Biochemist: The target is a PIN domain-containing protein from Candidatus Ratteibacteria: MKKLKVYLETSFWNYLFADDYPEEKSATENIFTNVRNGGIEGYISEIVIRELTEAPAPKREKMLEKISESKVSVLEISPDVEYLSEEYLLNRAIPEGKRGDALHVAIATVYELDALLTWNQRHLANLRRRELVHGINLKSGYLKPIEIITPEEVIIDETE

The starting minibinder is: MRRRRRREESEASREEWEELYAEASQLLLKFFVKAVKAIRASSASSSDEDVDEEFERAFEIWRAMMRALRRAAQ

In silico complex, binder last:
Amino acid sequence: MKKLKVYLETSFWNYLFADDYPEEKSATENIFTNVRNGGIEGYISEIVIRELTEAPAPKREKMLEKISESKVSVLEISPDVEYLSEEYLLNRAIPEGKRGDALHVAIATVYELDALLTWNQRHLANLRRRELVHGINLKSGYLKPIEIITPEEVIIDETE
Amino acid sequence: MRRRRRREESEASREEWEELYAEASQLLLKFFVKAVKAIRASSASSSDEDVDEEFERAFEIWRAMMRALRRAAQ
């Protein structure tokens, strides 16, 4: 069976430390463990690293340590990623003030990942935004659907 | 038969290179994390602006190293 390829944007790493939201934290930890153990192929980008570095200490260091433990692959921002992200902003599929979110979605799309995992329901996991993103993706030649979902929505096939 | 065997050897070699580049990328990420921790530890008495500049420099160095690694893989 082909492993899931998932993009782990910044809010994923924040929720590993979300003591006020224990169910969400637990769901996030389950995905993290599966990525570290090689059951899921996890991906980030330089934008995730930049956004985490802007967080206040000591959470910044804790989140970066988790990334270094997780065996994630780091994806480059290519010209295709830059172009697609600008299409999201110009067509208002993603708000103009959220260039980071546009880049996250564009990276996951251009590299043909299976899902983008996020807790950001206002801008990324919103049904209307997902429909607009899918439309732009199709017009731009990206035919593989990208799932923009929360870590709780991931189903992991366990054979034991 | 010979074509199938050659193709299988080429795919195995490509998989080995992809694993090597993945491991190198992991090492670079670990070095970046250590740099961030070192900057914080050495800058305990420095201004927040000086610390932020060192983080930005460390990030840009890491980014440049990642780009160089990718170019070497091509």

Where do they meet?

Structural biologist: Two binder helices cover the target's hydrophobic Ile49, Leu64, Ile67 and Val74, among charged neighbours such as Glu46, Arg50, Arg60 and Glu76. All structures and binding outcomes here are computed, not measured.

Biochemist: Take the binder swaps Ala22→Phe/Arg70→Val. Ala22 has no steady contact, and Arg70 salt-bridges to target Glu76. Good or bad for binding?

Structural biologist: Good, by prediction, so this becomes the working design. Phe22 packs against target Lys71, while Val70 only grazes Glu76. The added packing may outweigh the lost bridge, but neither swap is isolated.

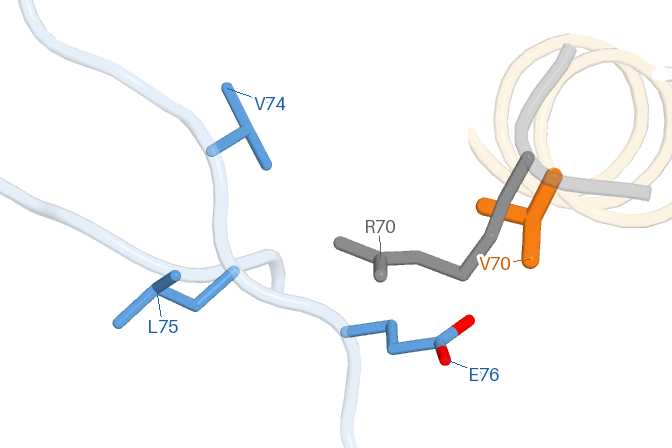
Arg70→Val near target Val74, Leu75 and Glu76, with the old side chain gray, the new orange and the target blue. Here and below, any dashes link polar atoms that lie close in one sampled model; the text follows the consensus of the predictions, so the two can differ.

Biochemist: Binder Arg67 bridges to target Glu46. True or false: Arg67→His strengthens binding.

Structural biologist: False; predicted binding is essentially unchanged, so Arg67 stays. Histidine hydrogen-bonds to Glu46, apparently an adequate substitute.

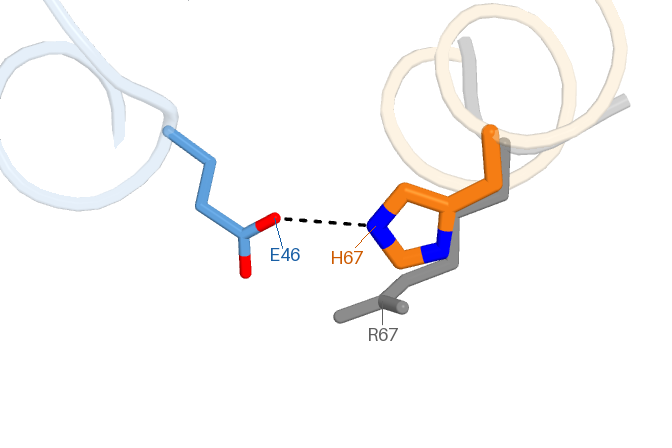
Arg67→His beside target Glu46.

Biochemist: How does Phe22→Gln/Lys37→Tyr/Arg63→Val/Arg67→Asn rank? Phe22 touches target Lys71, Lys37 pairs with Glu65, and both arginines with Glu46.

Structural biologist: Far below the working design, and it is dropped. The model cannot place it reliably. Removing several positive partners of target glutamates is a plausible cause.

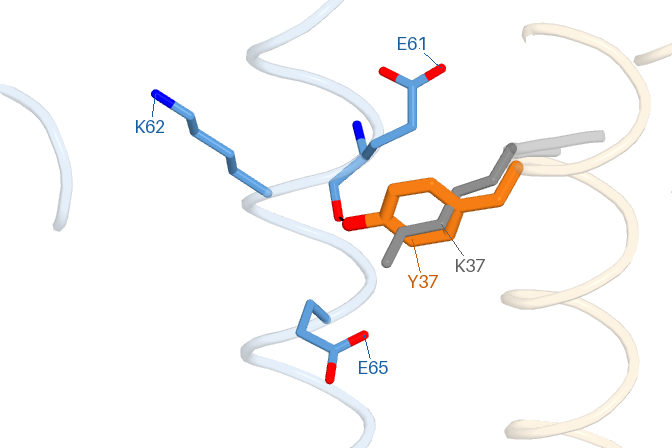
Lys37→Tyr near target Glu61, Lys62 and Glu65.

Biochemist: Is Met1→Ser/Arg40→Asp/Arg63→Gln/Met66→Phe good or bad? Met1 has no stable contact. On the target, Arg40 touches Ala57 and bridges to Glu61, Arg63 bridges to Glu46, and Met66 rests on Val74.

Structural biologist: Good in the model, and all four carry forward. Ser1 stays free. Asp40 pairs with target Arg60, despite nearby Glu61, and Gln63 hydrogen-bonds to Glu46. Phe66 spreads across Glu46, Val74, Leu75 and Glu76. That broader coverage may help, though this step cannot apportion credit.

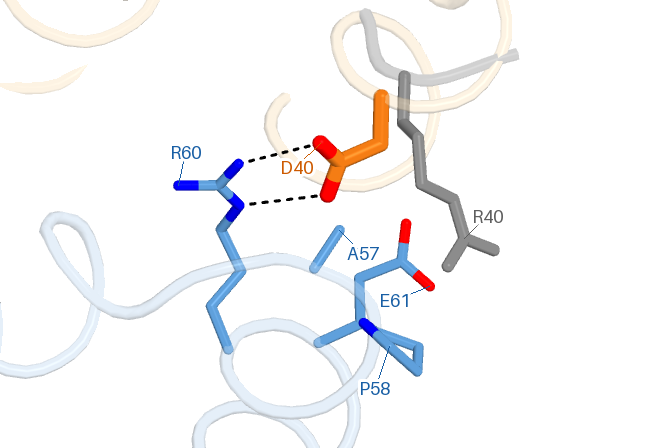
Arg40→Asp near target Ala57, Pro58, Arg60 and Glu61.

Biochemist: True or false: Arg3→Glu/Phe66→Leu improves binding. Arg3 has no lasting contact, while Phe66 covers that patch.

Structural biologist: False; predicted binding weakens, and neither is kept. Glu3 engages nothing, and Leu66 reaches only target Glu46 and Val74. The smaller footprint is the likelier cause.

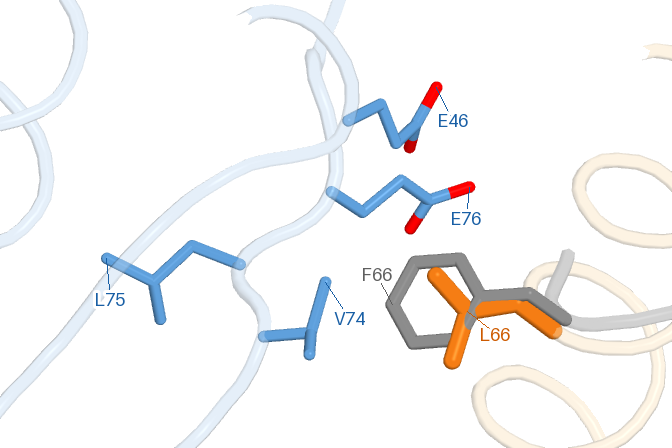
Phe66→Leu against target Glu46, Val74, Leu75 and Glu76.

Biochemist: Where does Lys34→Ala/Arg67→His rank? Lys34 holds nothing on the target; Arg67 bridges to Glu46 and leans on Glu76.

Structural biologist: Level in the predictions, so the working design stands. Ala34 is also unengaged. His67 touches both glutamates and hydrogen-bonds to Glu46, again suggesting that a salt bridge is optional here.

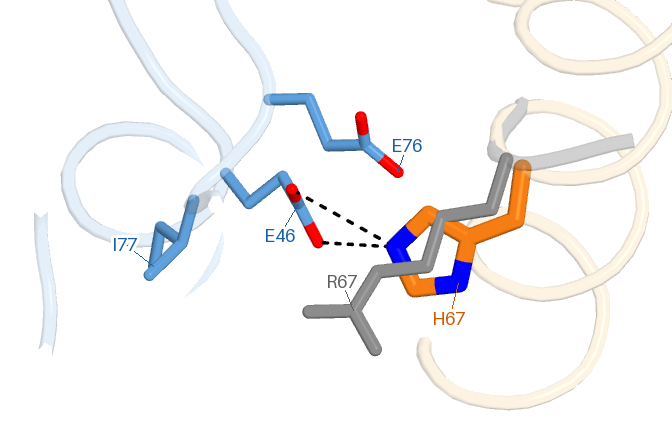
Arg67→His near target Glu46, Glu76 and Ile77.

Biochemist: Lys37 lies against target Glu61 and Glu65, bridging to the latter. Is Lys37→Arg good or bad?

Structural biologist: Neither, as modelled, and lysine stays. Arginine bridges to both glutamates, but exposed ion pairs compete with water and may add little.

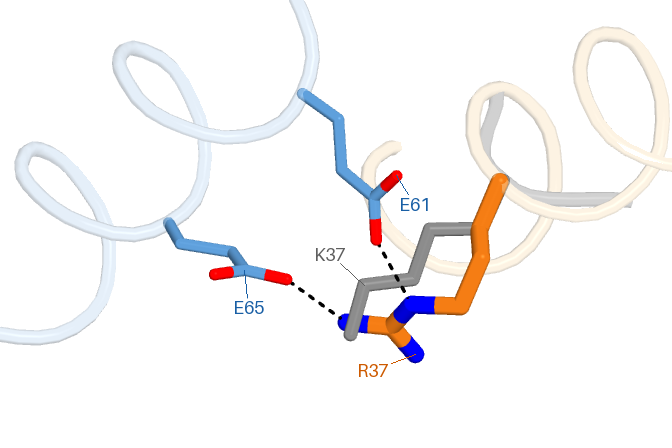
Lys37→Arg beside target Glu61 and Glu65.

Biochemist: Gln26 touches target Lys71 and hydrogen-bonds to Val72's backbone; Phe66 covers the Val74 patch. True or false: Gln26→Ser/Phe66→Trp strengthens binding.

Structural biologist: False; binding is expected to weaken, so both are discarded. Ser26 loses those contacts, probably being too short. Trp66 keeps phenylalanine's partners, but binder Trp62 loses Val74, perhaps through crowding. Either swap could be responsible.

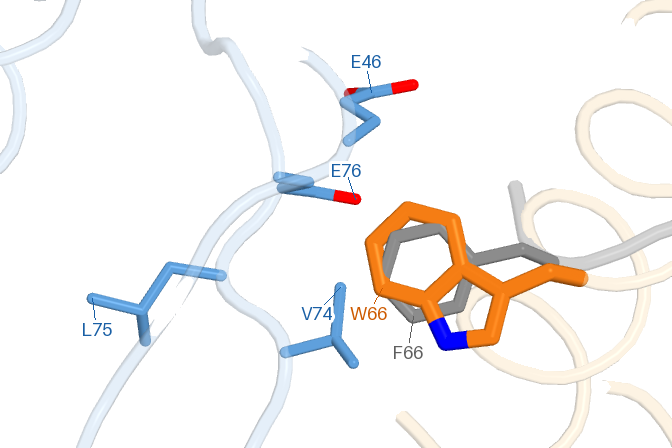
Phe66→Trp against target Glu46, Val74, Leu75 and Glu76.

Biochemist: Phe55 packs against target Thr53 and Arg60. How does Phe55→Arg rank?

Structural biologist: Above the working design in predicted binding, and it takes over. Arg55 packs against the same residues, yet brings like charge near Arg60, and binder Glu56 loses its bridge to target Arg50. The contacts don't explain the gain.

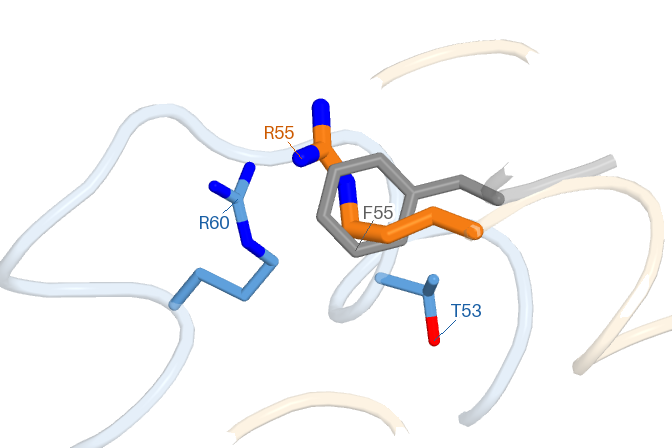
Phe55→Arg beside target Thr53 and Arg60.

Biochemist: Val51 makes no consistent target contact. Good or bad: Val51→Ala?

Structural biologist: Neither, by prediction, and valine remains. Alanine also stays clear of the target, presumably why the trimming matters little.

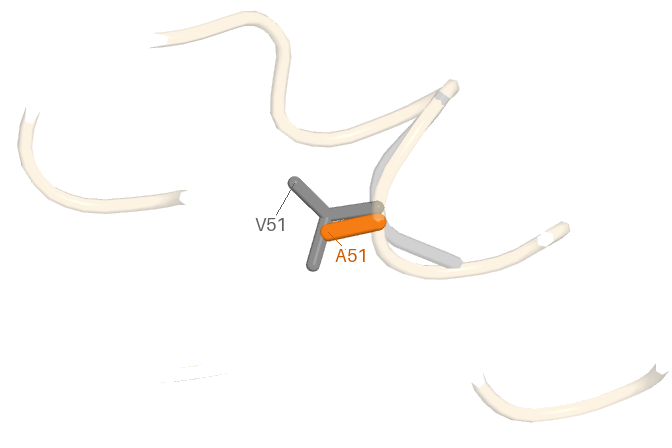
Val51→Ala, with no target residue close enough to draw.

Biochemist: True or false: Leu29→Glu/Val36→Ser/Trp62→Tyr/Val70→Ala tightens binding. Leu29 meets target Ile67; Val36 meets Arg60 and Leu64; Trp62 meets Glu46, Ile49 and Val74; Val70 meets Glu76.

Structural biologist: False; predicted binding is far weaker, with no dependable docking arrangement, and the variant is abandoned. Putting charged, polar or smaller side chains against hydrophobic surface probably undermines the packing, though no single culprit emerges.

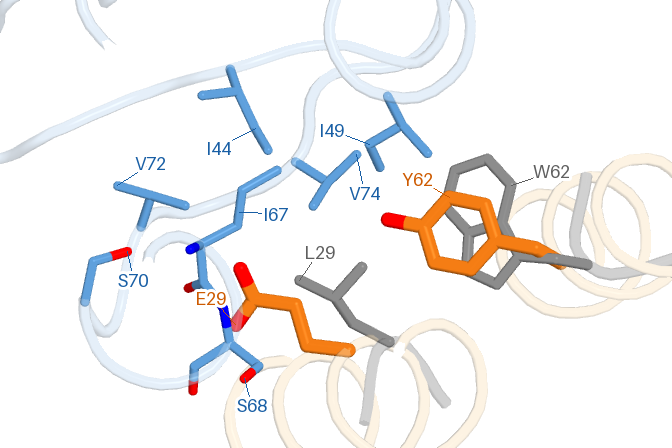
Trp62→Tyr and Leu29→Glu, overlaid on the earlier pose, near target Ile44, Ile49, Ile67, Ser68, Val72 and Val74.

Biochemist: How about ranking Phe22→Pro/Gln26→Asn/Trp62→Met/Phe66→Ile? Phe22 touches target Lys71, Gln26 bonds to Val72's backbone, and Trp62 and Phe66 share Glu46 and Val74.

Structural biologist: Below the working design in the model, so it is set aside. Pro22 just brushes target Val72 and Ser73. Met62 retains only Ile49, and Ile66 only Val74. Asn26 bonds to the backbones of Ser70 and Val72, and binder Tyr21 and Ser25 to that of Val74, but these bonds seemingly cannot replace the aromatic packing.

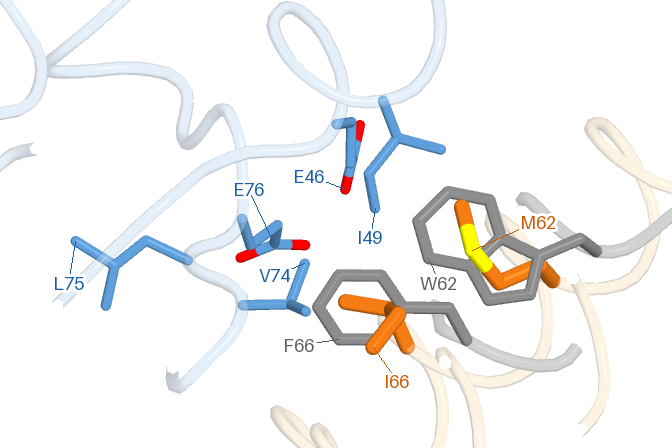
Phe66→Ile and Trp62→Met near target Glu46, Ile49, Val74, Leu75 and Glu76.

Biochemist: Phe32 sits against target Ile49 and Thr53. Is Phe32→His good or bad?

Structural biologist: Neither is predicted, so Phe32 stays. Histidine hydrogen-bonds to Thr53, which may offset the lost hydrophobic contact.

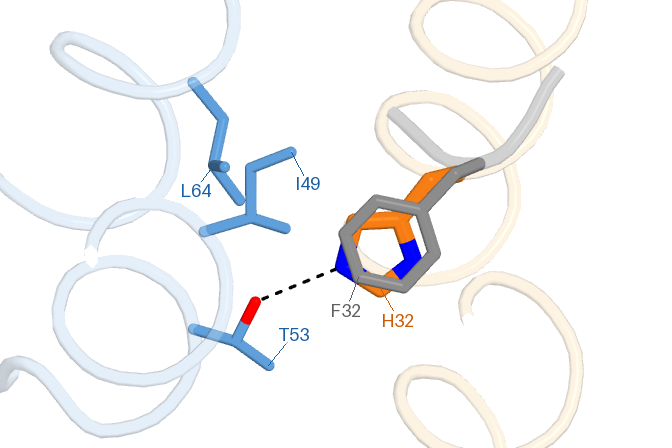
Phe32→His near target Ile49, Thr53 and Leu64.

Biochemist: Phe66 spans the target's Val74 patch, and Arg67 pairs with Glu46. True or false: Phe66→Met/Arg67→Ala strengthens binding.

Structural biologist: False; computed binding gets weaker, and both are rejected. Met66 touches only Val74, and Ala67 lets go of the target. Either loss may matter, although every variant replacing Phe66 has fared worse, always alongside other swaps.

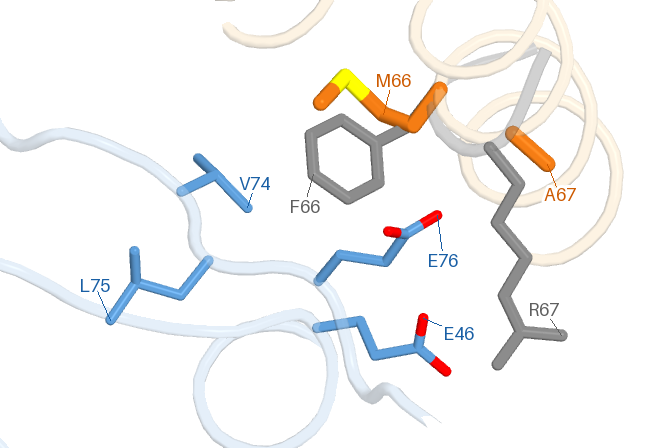
Phe66→Met and Arg67→Ala near target Glu46, Val74, Leu75 and Glu76.

Biochemist: Ser25 has no steady partner on the target. Where does Ser25→Gln rank?

Structural biologist: Level, by prediction, so serine stays. Glutamine packs against target Val74 and hydrogen-bonds to its backbone. The cost of immobilizing a flexible side chain might cancel the benefit.

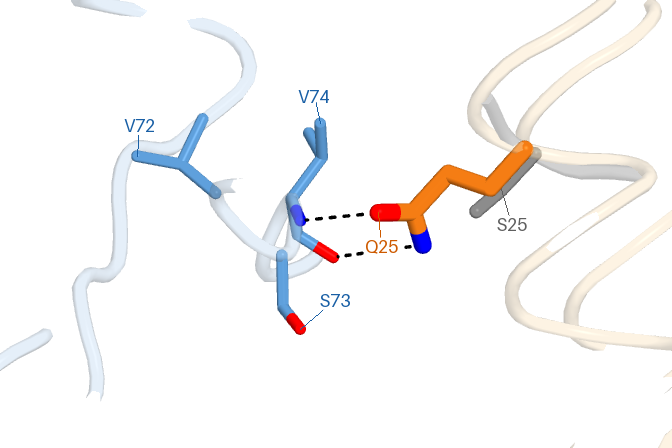
Ser25→Gln beside target Val72, Ser73 and Val74.

Biochemist: Phe59 lies against target Ile49 and Arg50. Good or bad: Phe59→Glu?

Structural biologist: Bad in the model, and Phe59 is retained. Glutamate bridges to Arg50 but gives up Ile49, suggesting that hydrophobic coverage is worth more here than the ion pair.

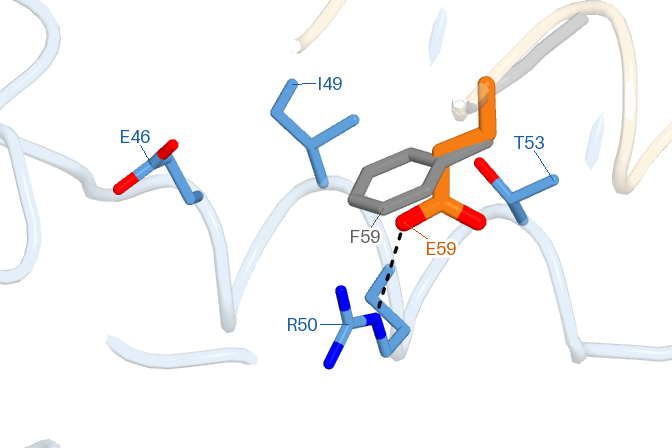
Phe59→Glu near target Glu46, Ile49, Arg50 and Thr53.

Biochemist: Which design comes out best overall?

Structural biologist: The one carrying Met1→Ser/Ala22→Phe/Arg40→Asp/Phe55→Arg/Arg63→Gln/Met66→Phe/Arg70→Val, predicted to bind far better than the start: SRRRRRREESEASREEWEELYFEASQLLLKFFVKAVKAIDASSASSSDEDVDEERERAFEIWQAMFRALVRAAQ

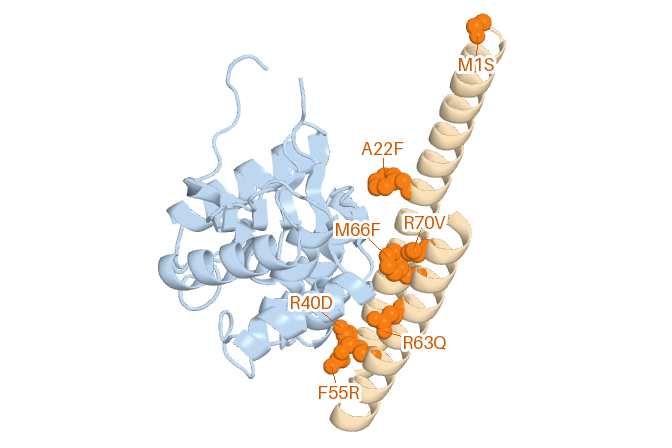
The final complex, with the target pale blue, the binder pale orange and side chains differing from the start as orange spheres.

Biochemist: So what does this target want from a binder?

Structural biologist: The predictions favor aromatic coverage from the second helix: Phe59 and Trp62 over target Ile49, and Trp62 and Phe66 over Val74. From the first helix, hydrophobic Leu29, Val33 and Val36 cover target Ile67 and Leu64, Phe22 meets Lys71, and Gln26 reaches Val72's backbone. Much of this evidence comes from combined swaps.

Around that core, the favored design has Asp40 and Arg55 by target Arg60, with arginine outperforming phenylalanine at 55. Lysine or arginine suits binder position 37 opposite Glu65. Polar side chains at 63 and 67 serve Glu46, and histidine is tolerated at 67 and 32.

The predictions argue against shrinking the aromatics at 62 and 66, trading Phe59 for an acid, making the hydrophobic face polar, or stripping several partners from the target's glutamates at once. An extra hydrogen bond or salt bridge alone need not improve predicted binding.